Redesigning a nanobody against a putative pterin-4-alpha-carbinolamine dehydratase

Target, the putative dehydratase from Phycisphaerales: MSTTPIKLADAQVSARLEEHPEWSRENHALTRTFVFVDFDQAFVFMSKVAEIAKQMNHHPDWQNRYNKLTINLTTHDVDGISELDFEMMQKIDALLDC

Starting binder, a nanobody: QVKLEESGGGLVQAGGSLRLSCAASGRTSGFLAVGWFRQTPGKERELVAAIYFVGGIPHYADSVKGRFTISRDNAKSTVYLQMNSLKPEDTAVYYCAAGYNSPDYDYWGPGTQVTVSS

In silico complex, binder last:
Amino acid sequence: MSTTPIKLADAQVSARLEEHPEWSRENHALTRTFVFVDFDQAFVFMSKVAEIAKQMNHHPDWQNRYNKLTINLTTHDVDGISELDFEMMQKIDALLDC
Amino acid sequence: QVKLEESGGGLVQAGGSLRLSCAASGRTSGFLAVGWFRQTPGKERELVAAIYFVGGIPHYADSVKGRFTISRDNAKSTVYLQMNSLKPEDTAVYYCAAGYNSPDYDYWGPGTQVTVSS
């Protein structure tokens, strides 16, 4: 079933982010920078995120430099943040559940 | 907010064993590491052991390697420190800590006293 993503209002984004202090809103995207102990851990994590991206058919804008990974989540079809971005954020955070 | 609470400390004779537990409650996701630290009066806290959730490789201070084992039970949001062959110099307050990014630890438990008598 195909549903068109809907751009979330700024207030909706801000309210949702209150429960996720390690993520922020930057330039129409949800953003988090991860600092791993080394490149191996960063790359393993990226591989797990890649599986999420494939399953959702939704892909992050991200960059990696050695042990640092910055993930930006945005929905270009709506020029902003949609529910797809929050769904992906939650799946990414779940990779780090204790 | 997350709460960390240590248990399992106490008095034990040299050569004995203790198992410390660190239970996490509240918001327990998003951390890259959980570690055990110890502190004696007049000294800075020192890292004893850490477990990294990505890759899962534990790290140990040289002074405890081979005697202590860190492990976790994801189903219970609990991290353990098995301390074997305890020595009087292991006497300290032991703290559990969790961190969002290496090498920092953002949240700390109140600590549990471990006393090893000769």
């Amino acid at each position: 079933m195909s549903t068109t993503p809907i751009k979330l209002a700024d207030a909706q984004v801000s309210a949702r982010l209150e429960e996720h202090p390690e993520w922020s809103r930057e330039n129409h995207a949800l953003t988090r920078t991860f600092v791993f102990v080394d490149f191996d851990q960063a790359f393993v994590f990226m591989s797990k995120v890649a599986e999420i991206a494939k399953q959702m058919n939704h892909h992050p804008d991200w960059q990696n430099r050695y042990n640092k990974l910055t993930i930006n989540l945005t929905t270009h079809d709506v020029d902003g943040i949609s529910e797809l971005d929050f769904e992906m954020m939650q799946k990414i955070d779940a990779l780090l559940d204790c | 907010q997350v709460k960390l609470e240590e248990s399992g400390g106490g008095l034990v004779q040299a050569g004995g064993s203790l198992r410390l537990s660190c239970a996490a409650s509240g918001r327990t996701s998003g951390f890259l590491a959980v570690g055990w630290f110890r502190q004696t009066p007049g000294k800075e806290r020192e890292l004893v052991a850490a477990i990294y959730f990505v890759g899962g490789i534990p790290h140990y201070a040289d002074s405890v390697k081979g005697r202590f084992t860190i492990s976790r039970d994801n189903a219970k949001s609990t991290v353990y420190l098995q301390m074997n062959s305890l020595k009087p110099e292991d006497t300290a307050v032991y703290y559990c800590a969790a961190g969002y990014n290496s090498p920092d630890y953002d949240y700390w438990g109140p600590g549990t006293q471990v006393t090893v008598s000769s």

The target site spans a strand and loop from Arg32 to Asp38, a helix bearing Gln41, Val44 and Phe45, the chain's end around Leu96, and a loop bearing Glu22. All structures and outcomes here are computed, not measured.

Numbering runs sequentially along each chain, without an antibody scheme. Each variant makes replacements in the template, the best binder so far, and is compared with it. Contacts name the binder residue first, then its target partners.

1. Problem: A33S, G56D and G99R replace residues lacking steady target contacts. True or false: predicted binding weakens. Solution: True, and no reliable pose emerges. Lost contacts cannot explain this, though arginine may be too bulky at 99.

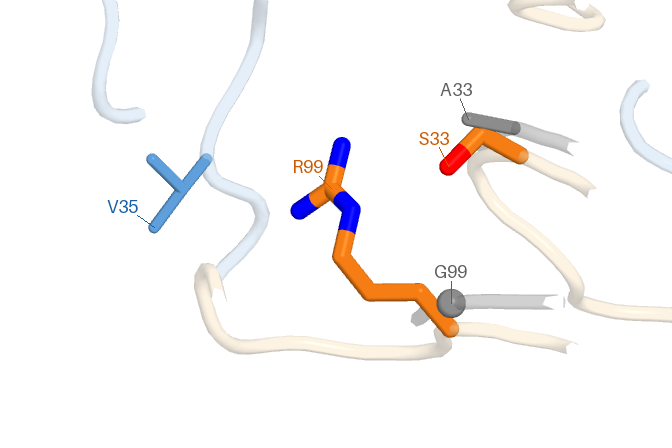
G99R and A33S near target Val35, with old side chains gray, new ones orange and target residues blue. Here and below, any dashes link polar atoms that lie close in one sampled model; the text follows the consensus of the predictions, so the two can differ.

2. Problem: Arg27 touches target Pro21 and forms a salt bridge with Glu22; Thr28 shares a backbone hydrogen bond with Cys98. What would you expect from R27N and T28S? Solution: Expect weaker binding. Placement becomes uncertain, perhaps because neutral asparagine cannot keep the salt bridge.

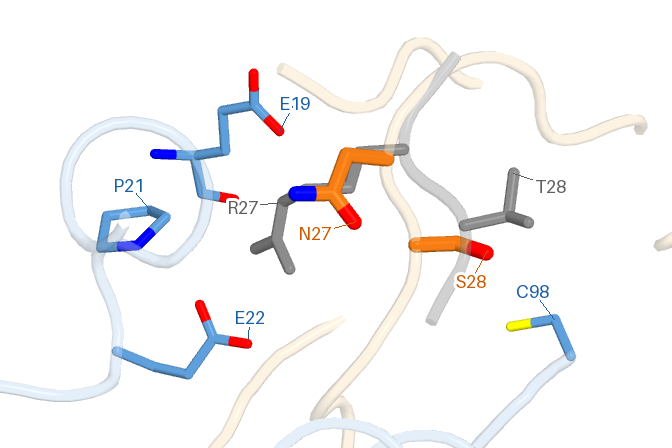
R27N and T28S, overlaid on the template's pose, near target Pro21, Glu22 and Cys98.

3. Problem: In CDR2, Tyr52 touches target Val37 and Gln41, Phe53 touches Cys98, and Val54 touches Phe36, Gln41, Val44 and Phe45. Are Y52L, F53M and V54I favourable? Solution: Yes, predicted binding improves, and this becomes the template. Leu52 and Met53 keep the same partners. Ile54 trades target Phe36 for Leu96 and hydrogen-bonds through its backbone to Gln41, while Arg27 bonds to the backbone of Glu19. Nonaromatic hydrophobic side chains may fit this largely nonpolar patch better.

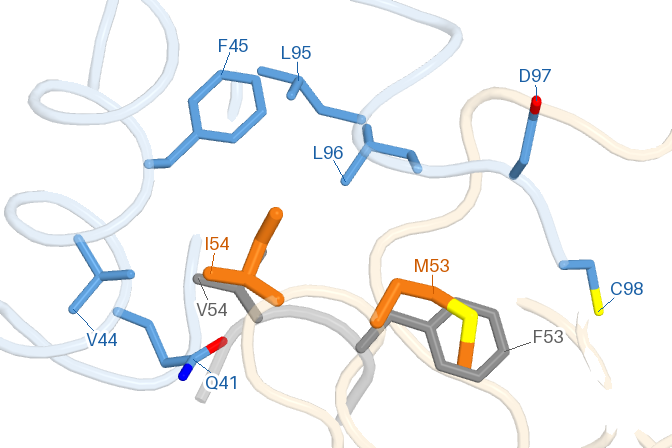
V54I and F53M near target Gln41, Phe45, Leu96 and Cys98.

4. Problem: The backbones of Gly30 and Ser102 bond to target Arg32 and Val35 respectively; Ser102 also touches Phe36 and Val37, and Ile57 grazes Gln41. True or false: G30Q, I57M and S102T weaken predicted binding. Solution: True. Met57 meets target Asp40, Gln41 and Val44, and Thr102 bonds along the Val35 to Val37 backbone, but Gln30 only brushes Leu96 and Asp97. The binder shifts, losing hydrogen bonds from positions 27, 28, 30 and 54, which may outweigh the gains.

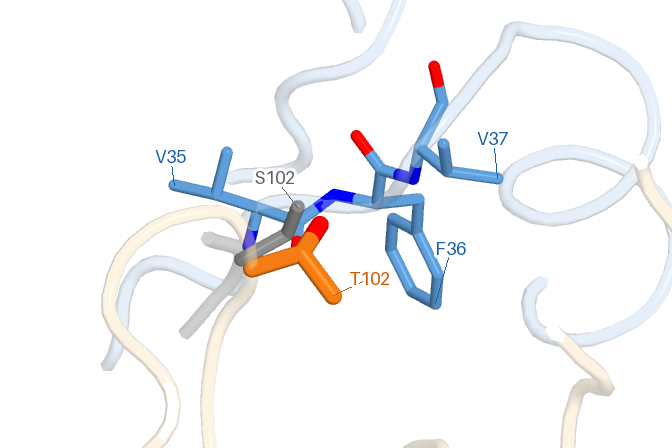
S102T near target Val35, Phe36 and Val37.

5. Problem: Leu32 touches target Phe36 and Leu96, Ile54 the Gln41 helix and Leu96, and Asn101 Phe34 and Val35. What would you expect from L32F, I54V and N101W? Solution: Expect much weaker binding, with no dependable pose. The added rings may crowd the target strand.

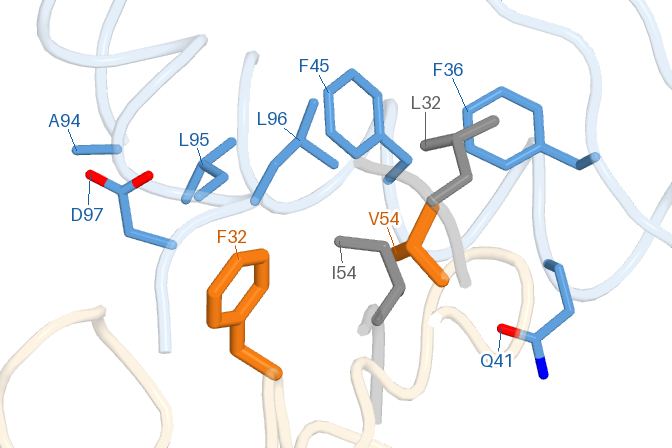
I54V and L32F near target Phe36, Phe45 and Leu96.

6. Problem: Leu52 touches target Val37 and Gln41, Ile54 the Gln41 helix and Leu96, and Tyr100 Glu22 and Arg32. Are L52F, I54V and Y100R favourable? Solution: No, predicted binding falls. Phe52 meets target Phe36, Gln41 and Val44, and Arg100 forms a salt bridge with Glu22. Val54 reaches Lys48 and Leu95 but loses Gln41 and Leu96, possibly a poor exchange.

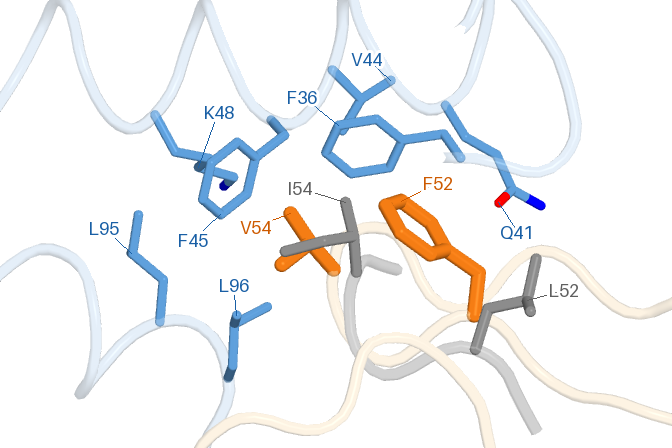
I54V and L52F near target Phe36, Gln41, Lys48 and Leu95.

7. Problem: In CDR3, Gly99 has no steady partner, while Tyr100 rests on target Glu22 and bonds through its backbone to Arg32. True or false: G99Q and Y100R weaken predicted binding. Solution: False; it strengthens, and this becomes the template. Gln99 hydrogen-bonds to the target backbone at Val35, and Arg100 keeps the Arg32 bond. The binder shifts, bringing Leu32 onto Phe45 and Leu52 onto Phe36 and Val44. These gains plausibly outweigh hydrogen bonds lost from binder positions 27, 28 and 30.

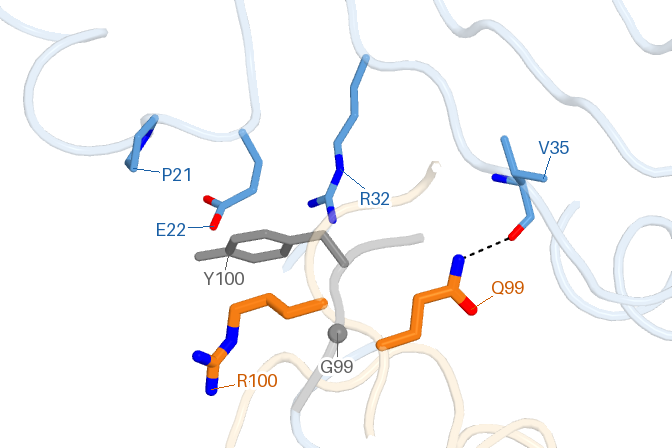
Y100R and G99Q near target Glu22, Arg32 and Val35.

8. Problem: Phe31 grazes target Leu96; Leu32 touches Phe34, Phe36 and Phe45; Leu52 touches Phe36, Gln41 and Val44. What would you expect from F31M, L32F and L52V? Solution: Expect far weaker binding. No convincing pose appears; phenylalanine may overfill one space while valine underfills another.

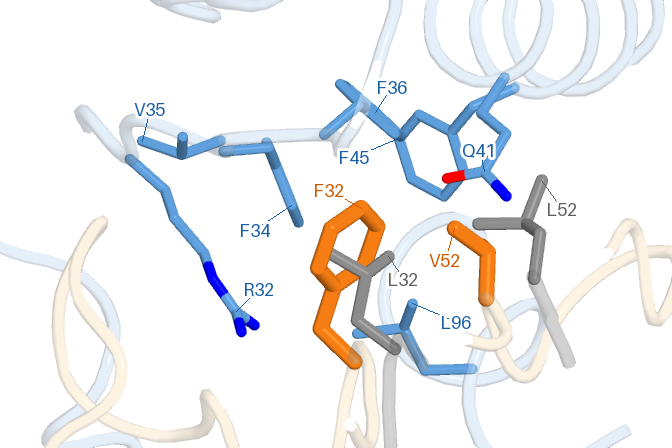
L32F and L52V near target Phe34, Phe36, Gln41 and Phe45.

9. Problem: Leu52 and Ile57 both touch target Gln41 and Val44, and Arg100 bonds to Arg32. Are L52I, I57Q and R100Y favourable? Solution: No, they are predicted to be strongly unfavourable, leaving placement unresolved. Altered branching at 52 and polarity at 57 may spoil packing against the helix.

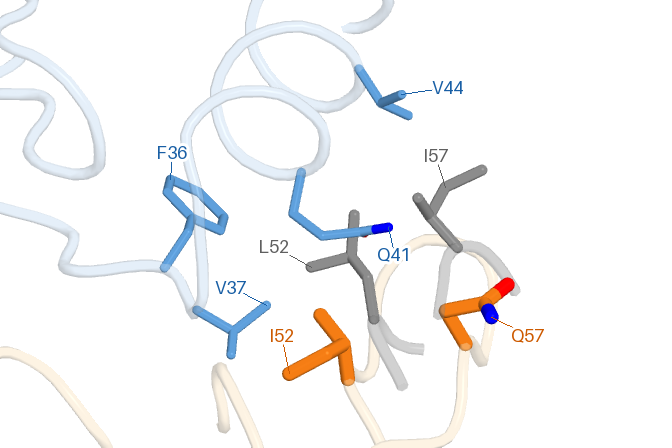
L52I and I57Q near target Phe36, Gln41 and Val44.

10. Problem: Leu52 touches target Phe36, Gln41 and Val44; Gln99 bonds to Val35, and Arg100 to Arg32. True or false: L52Y, Q99R and R100Y weaken predicted binding. Solution: True, greatly, and the pose is unreliable. Both tyrosines were accommodated in the starting design, so suspicion falls on Arg99, although the shifted interface may also disfavour them.

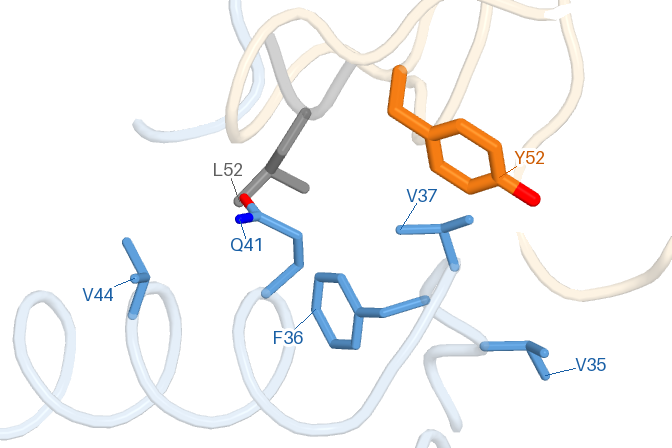
L52Y near target Phe36, Gln41 and Val44.

11. Problem: In CDR1, Gly30 shares a backbone hydrogen bond with target Leu96, and Leu32 sits against Phe34, Phe36 and Phe45. What would you expect from G30Q and L32F? Solution: Expect much weaker binding, without a settled pose. Both replacements add bulk where the loop probably has little room.

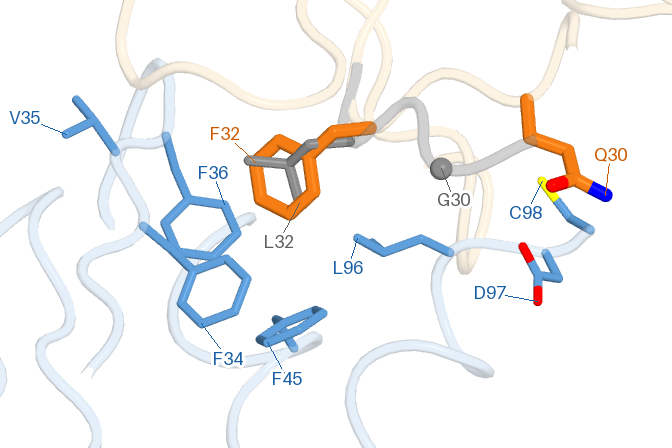
L32F and G30Q near target Phe34, Phe36, Phe45 and Leu96.

12. Problem: Ile54 now touches target Lys48, Leu95 and Cys98, and Gln99 bonds to Val35. Are I54V and Q99R favourable? Solution: No, predicted binding drops sharply, and no trustworthy pose remains. Valine shortens the reach at 54, and arginine may not fit where glutamine's amide meets the strand.

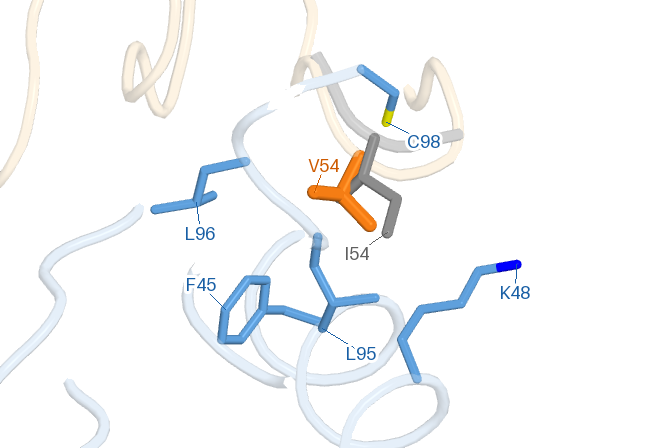
I54V near target Lys48, Leu95 and Cys98.

13. Problem: Ser29 brushes target Leu96 and Asp97, Gly30 bonds to Leu96, and Leu52 touches Phe36, Gln41 and Val44. True or false: S29H, G30H and L52Y weaken predicted binding. Solution: True, by a wide margin. Placement is uncertain; the added rings may hold both loops away from the target.

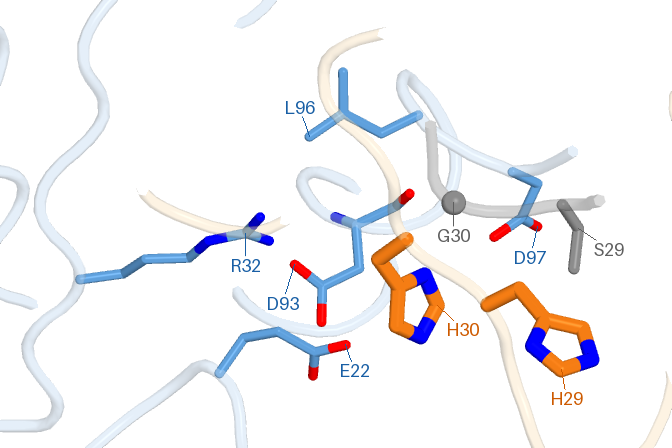
G30H and S29H near target Arg32, Leu96 and Asp97.

14. Problem: Gly30 bonds to target Leu96, Leu32 meets the phenylalanine cluster, and His59 touches Val37 and hydrogen-bonds to Asp38. What would you expect from G30E, L32P and H59Y? Solution: Expect far weaker binding, with no clear pose. Losing glycine and adding proline may distort CDR1, while tyrosine may forfeit the bond to target Asp38.

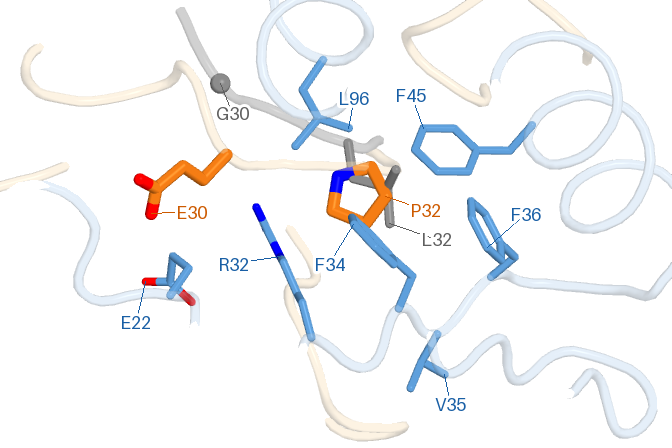
L32P and G30E near target Phe34, Phe36, Phe45 and Leu96.

15. Problem: Binder residues Gly56, Asn101 and Asp104 have no steady target partners. Are G56D, N101S and D104G favourable? Solution: Yes, modelled binding improves, and this becomes the template. Asp56 and Gly104 still lack steady contacts, and Ser101 only grazes target Glu22. However, Ser102 gains packing and a hydrogen bond at target Val35, suggesting an indirect benefit through CDR3's shape.

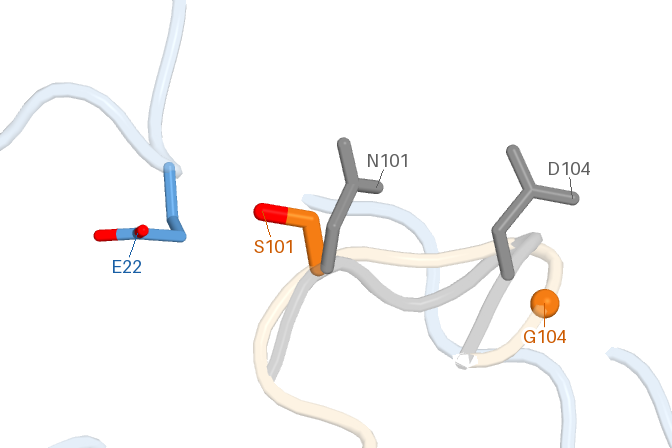
N101S and D104G with target Glu22.

16. Problem: Leu52 touches target Phe36, Gln41 and Val44, Ile54 touches Lys48 and Leu95, and Pro58 grazes Gln41. True or false: L52N, I54Q and P58L weaken predicted binding. Solution: True, severely, and no reliable pose results. Polar amides probably suit these largely hydrophobic contacts poorly.

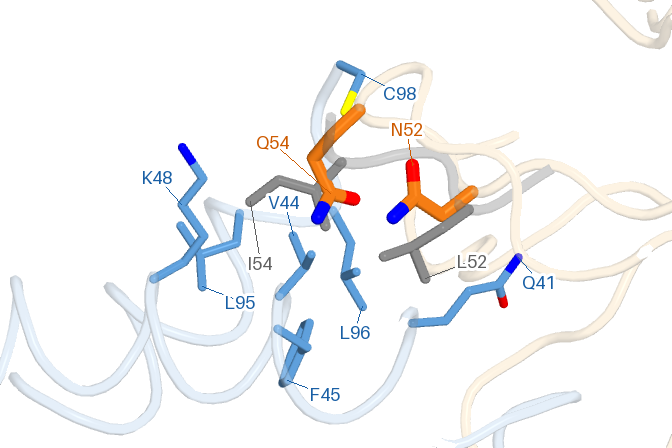
I54Q and L52N, overlaid on the template's pose, near target Val44, Lys48 and Leu95.

17. Problem: Pro58 brushes target Gln41, Arg100 bonds to Arg32, and Pro103 rests on Val35. What would you expect from P58L, R100Y and P103W? Solution: Expect much weaker binding, with placement in doubt. Removing prolines may loosen the loops, and tryptophan may crowd the target strand.

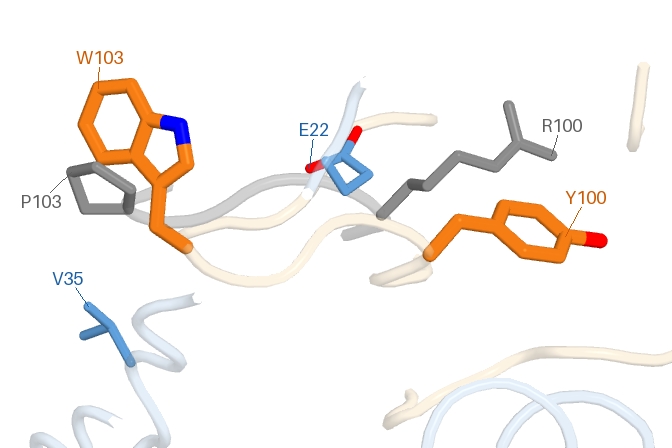
R100Y and P103W near target Glu22 and Val35.

18. Problem: Leu52 touches target Phe36, Gln41 and Val44, Met53 grazes Cys98, and Ser102 touches Phe34 and bonds to the backbone of Val35. Are L52F, M53L and S102F favourable? Solution: No, the prediction is strongly unfavourable, with no dependable pose. Phe102 lacks serine's hydroxyl and may be too large beside the strand.

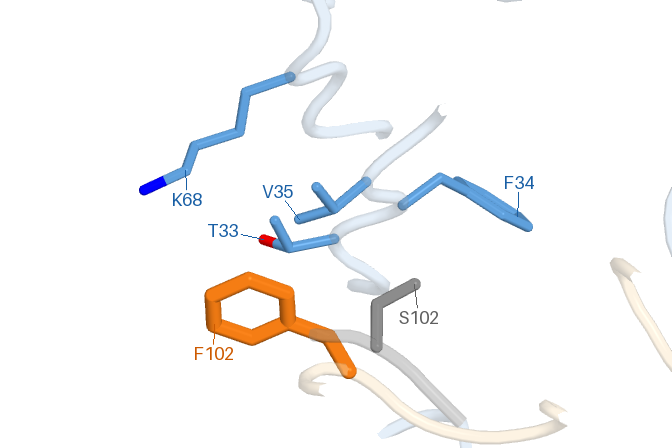
S102F near target Thr33, Phe34 and Val35.

19. Problem: Gly30 bonds to target Leu96, Ile51 brushes Gln41, and His59 meets Val37 and Asp38. True or false: G30A, I51L and H59R weaken predicted binding. Solution: True, greatly, and the pose is unresolved. Even a methyl group may be too much at 30, and arginine may be too long at 59 despite complementing target Asp38 in charge.

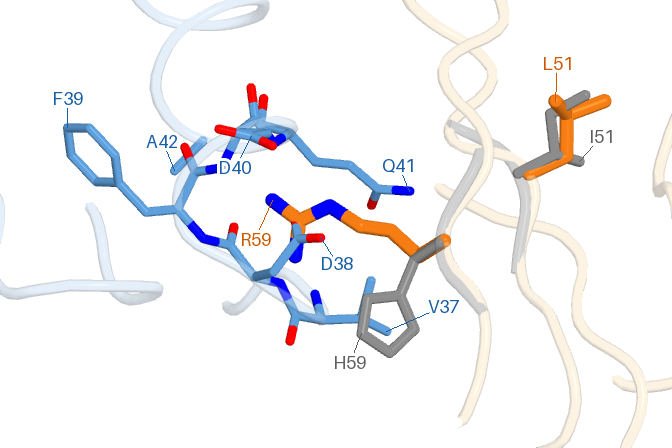
H59R and I51L, overlaid on the template's pose, near target Val37, Asp38 and Gln41.

The best design overall is variant 15: QVKLEESGGGLVQAGGSLRLSCAASGRTSGFLAVGWFRQTPGKERELVAAILMIGDIPHYADSVKGRFTISRDNAKSTVYLQMNSLKPEDTAVYYCAAQRSSPGYDYWGPGTQVTVSS

It carries Y52L, F53M, V54I, G56D, G99Q, Y100R, N101S and D104G. It is predicted to bind far better than the start, with moderate confidence in its interface.

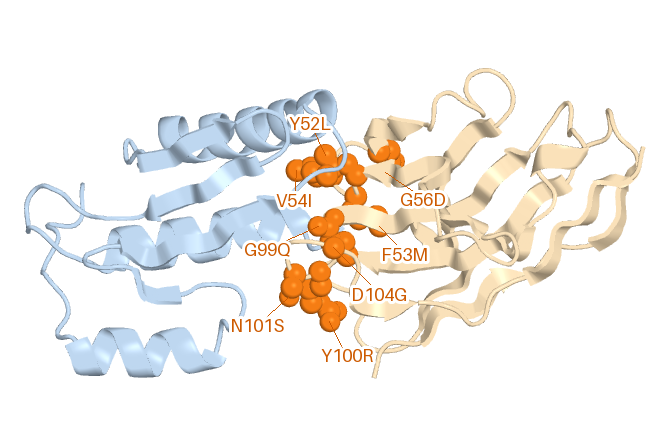
The final complex, with the target pale blue, the binder pale orange and side chains that differ from the start as orange spheres.

The predictions favour aliphatic side chains on this target's hydrophobic face: Leu32 against Phe34, Phe36 and Phe45; Leu52 and Ile57 against Gln41 and Val44; and Ile54 against Lys48 and Leu95. Binder Leu47 and Ala50 cover target Val37, and Pro103 covers Val35. Around this core, they favour hydrogen bonds from Gln99 and small, polar Ser102 to the Val35 backbone, from His59 to Asp38, and from the backbones of Gly30 and Arg100 to Leu96 and Arg32 respectively.

In the binder, they disfavour adding a side chain at 30, phenylalanine or proline at 32, departures from Leu52 and Ile54, replacing His59, arginine at 99, and large aromatics at 101 to 103. Because every variant combines replacements, these preferences remain inferences about any single position.